# A nanobody against a Fusobacterium antiterminator

The starting design is a nanobody that rests its CDR2 loop on a largely hydrophobic patch of its target, the glycerol-3-phosphate responsive antiterminator from Fusobacterium. Every structure and binding outcome here is computed, not measured.

Target: MKIKSILERNPIIPAIKDNITLKKALNSNSELVFIILASIVNIKEYCDKLKEKKKIIYVHIDMIDGLNSTNNGIDYIMNTIKPDGILTTKSNVVAHAYKNNISVIQRFFILDTLSYEKALLNIKENKIAAAEIMPGLMPKIIKKLSQKTHIPIITGGLVKEKEDVINAIKAGALSVSTTETSLWEE

Starting nanobody: QVQLVESGGGLVQAGGSLRLSCAASGFTLPIKSMHWYRQAPGKEREWVAAIFVGLDLEHYADSVKGRFTISRDNAKNTVYLQMNSLKPEDTAVYYCNVVYKEYDEPPQTYWGQGTQVTVSA

Predicted complex (target, then binder):
Amino acid sequence: MKIKSILERNPIIPAIKDNITLKKALNSNSELVFIILASIVNIKEYCDKLKEKKKIIYVHIDMIDGLNSTNNGIDYIMNTIKPDGILTTKSNVVAHAYKNNISVIQRFFILDTLSYEKALLNIKENKIAAAEIMPGLMPKIIKKLSQKTHIPIITGGLVKEKEDVINAIKAGALSVSTTETSLWEE
Amino acid sequence: QVQLVESGGGLVQAGGSLRLSCAASGFTLPIKSMHWYRQAPGKEREWVAAIFVGLDLEHYADSVKGRFTISRDNAKNTVYLQMNSLKPEDTAVYYCNVVYKEYDEPPQTYWGQGTQVTVSA
């Protein structure tokens, strides 16, 4: 499955963090959802419900309460919960996912020149399906990164308004992830 | 009955222009997004452009950005693709696609039958 075309068709990605946002995401127009906060107790229920609605599911492996994002934790998620892919900030998780043909979106927090340069180096390794640049209010950074790689760029974090989404996409992001449910009604 | 009818394809020399139309009928609720796809011989179908109605936003694949313009006529439920500066690589069957959500159902996609665009060198 090519994630690029999915991202192009789905400019807003619901980011699910609880049962309330899950219920709203089930009825959203987006084909793609992120689970950005969950626990070992509820992750299977979340994914099963989303699969009933034929959603494409990426799970933030770093943010599952009760589960470490070790190789065993990754394998448990992929073999038992069976999302379509994972989100992570961690390069060791990316390496394991790449080795095992697991689709991964890596999240990068851009705080300064050093973190920008590290993100660009990781993106250029071509081991990830897409890069999520955080926070989502940096069109200049999005533009610079999108011009330097064929890897899809998406963004998220602090995105609350429709104009935030429009500005990010015009800068070169394919999609914007957000917990702001009013934006999911677009 | 939901129907999508594409028109406006044809043969054109490189550097020329064509305007594709897709007339949509049979929808009882608002259309959420409208898309153009294309499929060249021996290749997979690829996304070209979209209008996301709620965002009032047009979006384009990199290969057509700056050359193609998607637009709509709300009164006629018609979406257009203005194709300028055409290249032989643009030769394909072009498909209209709409995303529509009926109450209590997952979003549905509907496809037209396609219109041929051929760009000669």

Numbering runs sequentially along each chain, without an antibody scheme. In CDR2, binder F52 lies against target R9 and P11, the G54 backbone hydrogen-bonds to target K162, and L55 nestles among target P11, I12, K162 and V165. Binder L57 and H59 meet target I169, with L57 also reaching K170. Binder H35 and W47 touch target R9, while K32 in CDR1 and P107 in CDR3 touch target N29.

Each mutant carries one mutation in the nanobody and is compared with the parent, the best design so far.

## CDR3 and the edge of CDR2

How is predicted binding affected by Y to P at position 103?

Result: Positively, and this mutant becomes the parent. Neither residue keeps a stable hold on the target, so direct contacts do not explain the gain. Proline restricts the backbone and may steady CDR3 in a useful shape.

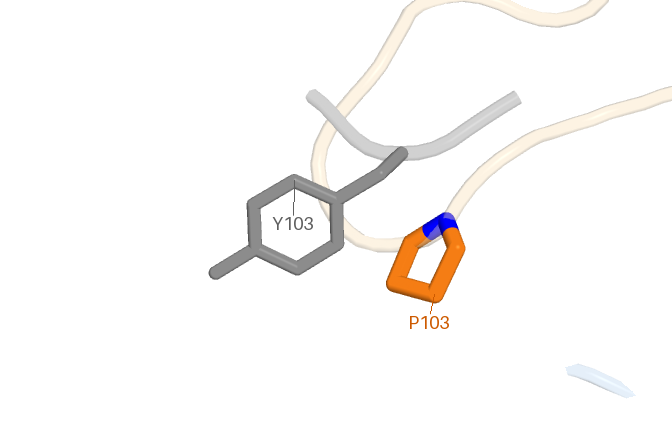
Y to P at position 103, with the old binder laid onto the new pose, the old side chain gray and the new one orange; target residues, blue in these close-ups, are too distant to appear. In every panel, a dashed line is a polar contact in that particular model; some don't hold up in repeat predictions, and the text doesn't count them.

A quick check on L to M at position 57: predicted gain, loss or wash?

Result: A wash, so the parent stays. Methionine keeps leucine's contacts with target I169 and K170 and adds I166, while binder K101 loses touch with target N27. A flexible hydrophobic chain seems to serve about as well as leucine on this helix.

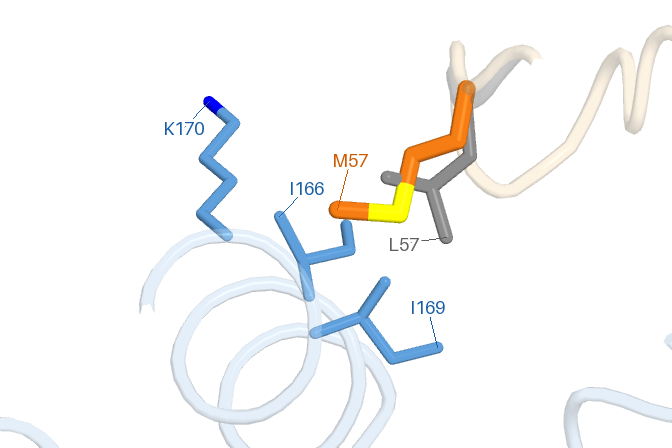
L to M at position 57, with target I166, I169 and K170.

Does Q to E at position 108 reduce predicted binding?

Result: No, it increases it, and the mutation joins P103 in the parent. Neither side chain engages the target consistently. Elsewhere, binder K101 goes from simply touching target N27 to hydrogen-bonding with its backbone, so the new negative charge may help indirectly by influencing how CDR3 sits.

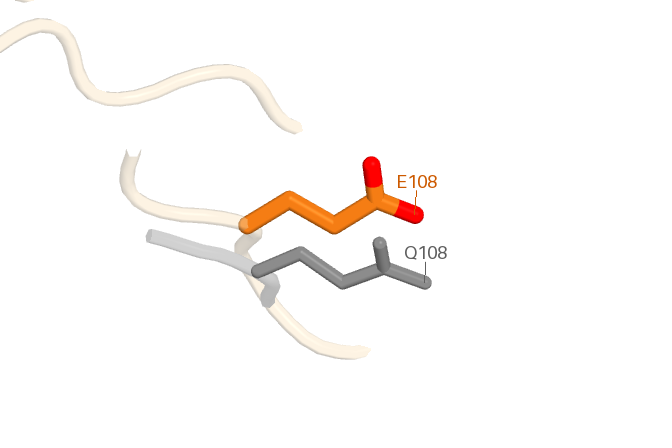
Q to E at position 108, with no target residue near enough to draw.

## CDR2 and the hydrophobic patch

Is the mutant with F to Y at position 52 predicted to be the better binder?

Result: No, it is predicted worse. Tyrosine still lies against target R9 and P11 and adds a hydrogen bond to the R9 backbone. However, binder K101 loses its bond to target N27, and binder P107 leaves target S28. Accommodating a larger side chain may cost more than the new bond returns.

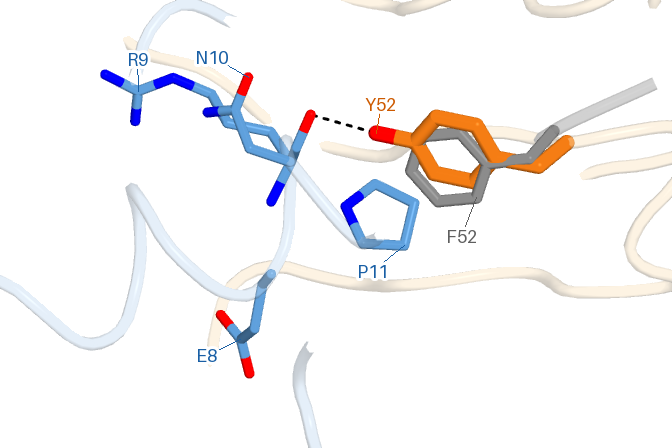
F to Y at position 52, with target E8, R9, N10 and P11.

What does I in place of L at position 55 do to predicted binding?

Result: It weakens it greatly. The parent's leucine touches target P11, I12, K162, V165 and I166, whereas isoleucine retains only K162 and I166. The two are equally large and similarly hydrophobic, but isoleucine branches nearer the backbone, which suggests that this pocket selects for shape.

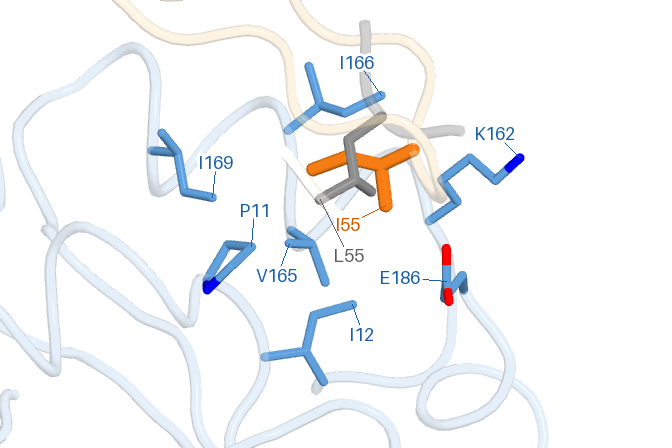
L to I at position 55, with target P11, I12, K162, V165 and I166.

Is L to Q at position 55 a predicted gain, loss or wash?

Result: A large loss. Glutamine keeps target I12 and reaches target E186, hydrogen-bonding to its backbone, but gives up the rest of leucine's pocket. Binder L57 also loses target K170. A polar amide appears to be a poor substitute for well-fitted hydrocarbon.

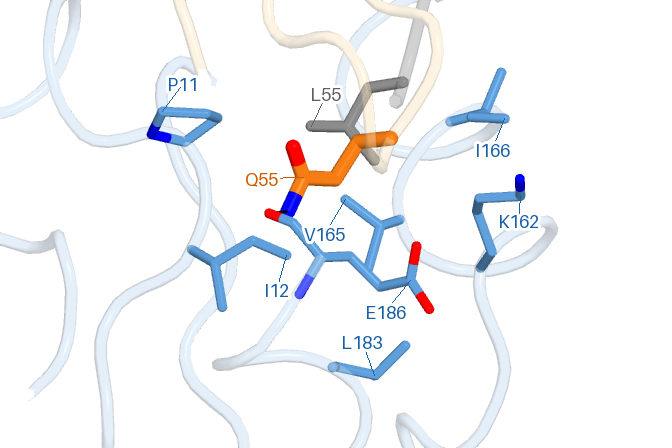
L to Q at position 55, with target P11, I12, K162, V165, I166 and E186.

Is L to F at position 57 expected to reduce binding?

Result: Yes, it is. Phenylalanine touches the same target residues as the parent's leucine, I166, I169 and K170, but the nanobody settles differently. Although new hydrogen bonds form, binder W47 and F52 lose target R9, and binder K32 loses its bond to the backbone of target E185. The rigid ring may fit only at the expense of other contacts.

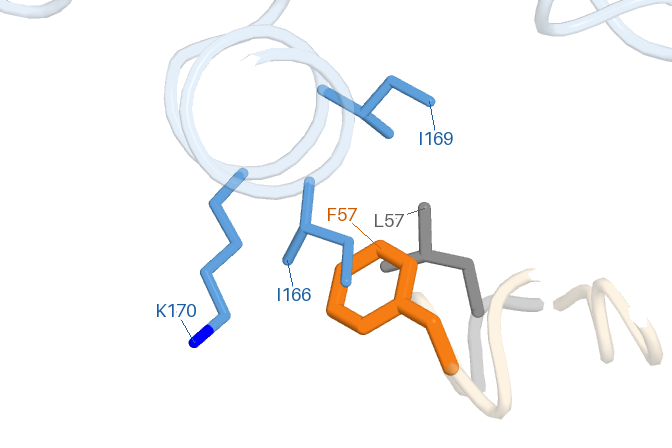
L to F at position 57, with target I166, I169 and K170.

Does L to P at position 55 make the better predicted binder?

Result: No, a far worse one. The modelling finds no dependable bound arrangement, so the new contacts cannot be read. Proline plausibly lacks the reach to fill leucine's pocket and may distort the loop.

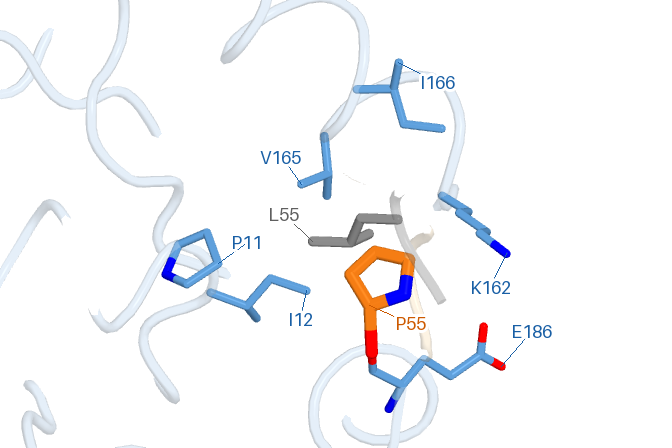
L to P at position 55, with target P11, I12, K162, V165 and I166.

How does predicted binding respond to L to H at position 55?

Result: Very negatively. Again the nanobody cannot be placed reliably on the target. A flat, polar ring probably matches neither the shape nor the chemistry of the pocket that leucine occupies.

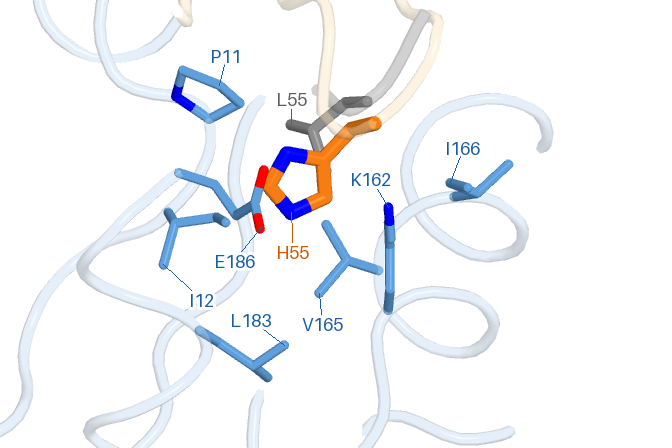
L to H at position 55, with target P11, I12, K162, V165, I166 and L183.

For G to I at position 54, is the prediction a gain, a loss or a wash?

Result: A large loss. The backbone hydrogen bond to target K162 survives, and isoleucine adds both a backbone bond and a close contact with target E186. These contacts do not account for the drop. The loop may need a backbone conformation that glycine adopts easily and isoleucine resists.

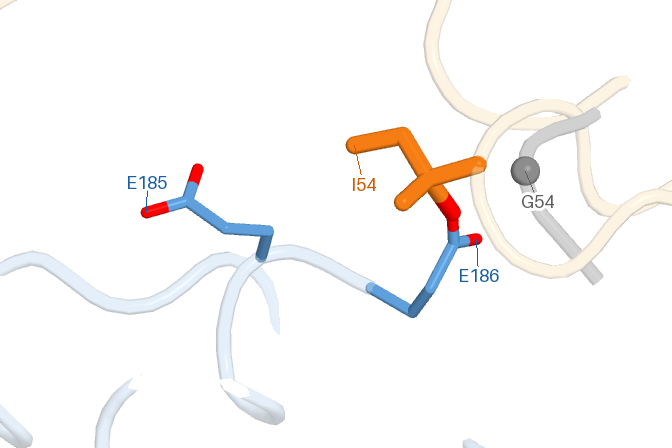
G to I at position 54, with target E185 and E186.

Does L to W at position 57 lower predicted binding?

Result: Yes, it lowers it. Tryptophan keeps target I169 and K170, but both it and binder L55 lose target I166. Binder K101 also loses its bond to target N27. With methionine tolerated and both aromatics worse, this position seems to prefer a slimmer chain.

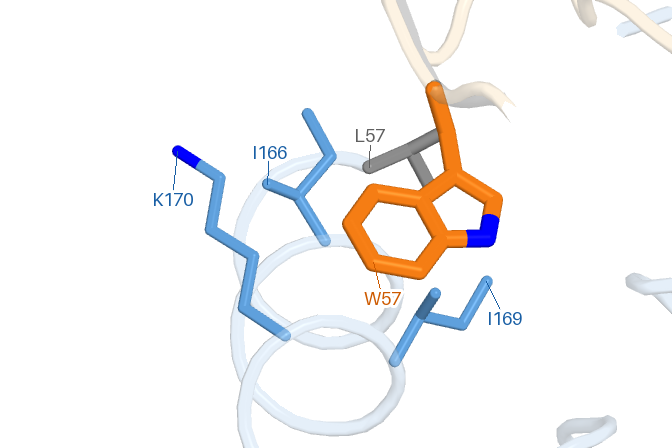
L to W at position 57, with target I166, I169 and K170.

## Contacts across the CDR loops

Is the mutant with K to G at position 32 expected to bind better?

Result: No, it is expected to bind worse. The parent's lysine hydrogen-bonds to the backbone of target E185, while glycine makes no lasting contact. Losing that link, and a positive charge near acidic target E185 and E186, is a likely cause.

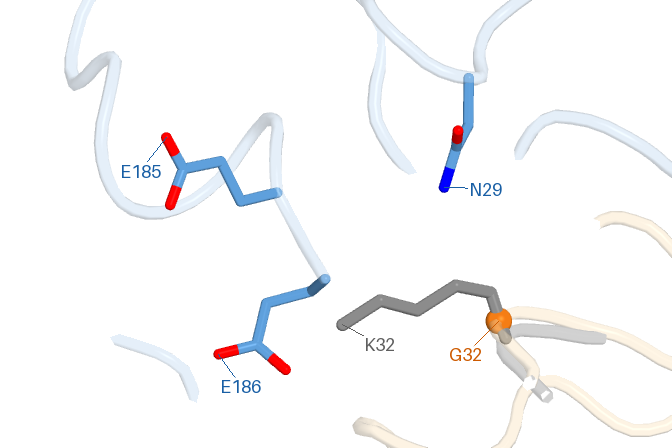
K to G at position 32, with target N29, E185 and E186.

How is predicted binding affected by F to W at position 52?

Result: Negatively. Tryptophan preserves the contacts with target R9 and P11, but binder L55 loses target I166 and binder P107 loses target N27. As with tyrosine, a larger side chain here seems to unsettle other parts of the interface.

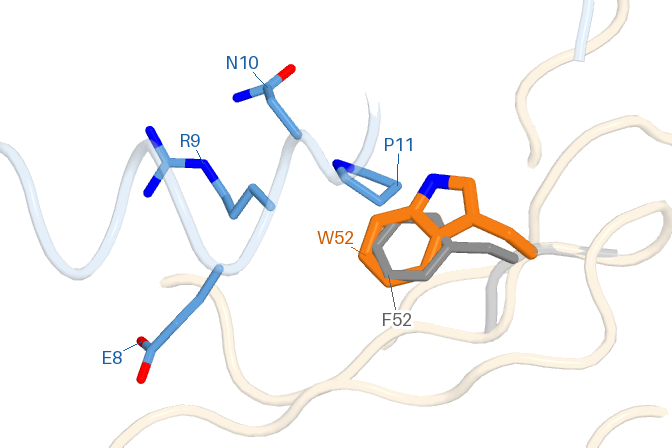
F to W at position 52, with target E8, R9, N10 and P11.

What about P to V at position 106: predicted gain, loss or wash?

Result: A loss. Proline rests against target N27, which valine only grazes. Binder V99 picks up target N29, but K101 loses its bond to target N27 and L55 loses target V165. Proline's ring may both provide a contact and hold CDR3 in shape.

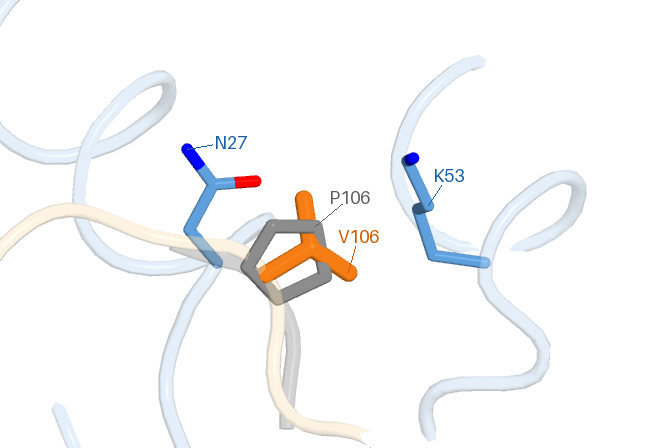
P to V at position 106, with target N27 and K53.

Does T to R at position 109 reduce predicted binding?

Result: No, it increases it, and the mutation is kept. Threonine has no consistent partner on the target, whereas arginine hydrogen-bonds to the backbone of target N29. Its length probably lets it span a gap that threonine cannot.

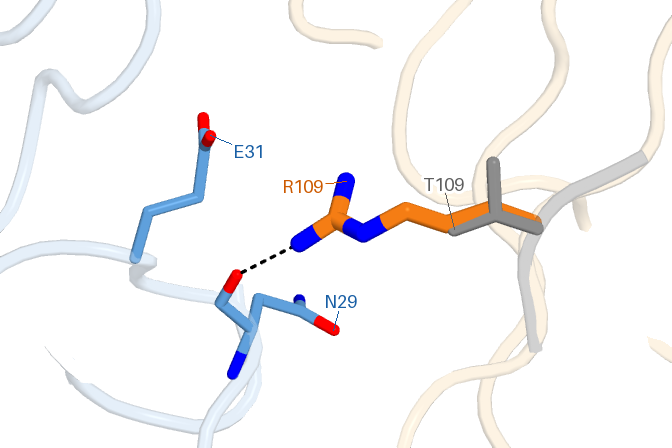
T to R at position 109, with target N29 and E31.

## What this target wants

The best design combines Y to P at position 103, Q to E at position 108 and T to R at position 109, all in CDR3. It is predicted to bind far better than the start, with a confidently modelled interface.

Final nanobody: QVQLVESGGGLVQAGGSLRLSCAASGFTLPIKSMHWYRQAPGKEREWVAAIFVGLDLEHYADSVKGRFTISRDNAKNTVYLQMNSLKPEDTAVYYCNVVYKEPDEPPERYWGQGTQVTVSA

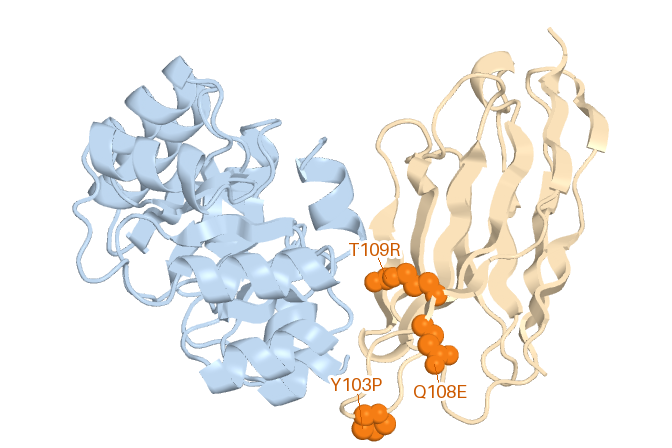
The whole final complex, with the target pale blue, the binder pale orange and the side chains that differ from the start as orange spheres.

The predictions favor keeping the CDR2 core: leucine at binder position 55 for the pocket around target P11, I12 and V165, glycine at 54, phenylalanine at 52 against target R9 and P11, and leucine or methionine at 57 along target I166, I169 and K170.

Around that core, they favor binder K32 reaching target E185, P106 against target N27, and R109 bonding to the backbone of target N29, with P103 and E108 apparently helping indirectly. Binder K101, never mutated, links the target's N27 backbone to a salt bridge with target E185 in the final model.

They argue against larger aromatics at binder position 52, aromatic rings at 57, a bulky branched residue at 54, and polar or differently shaped replacements at 55. An extra hydrogen bond does not rescue predicted binding when the fit elsewhere suffers.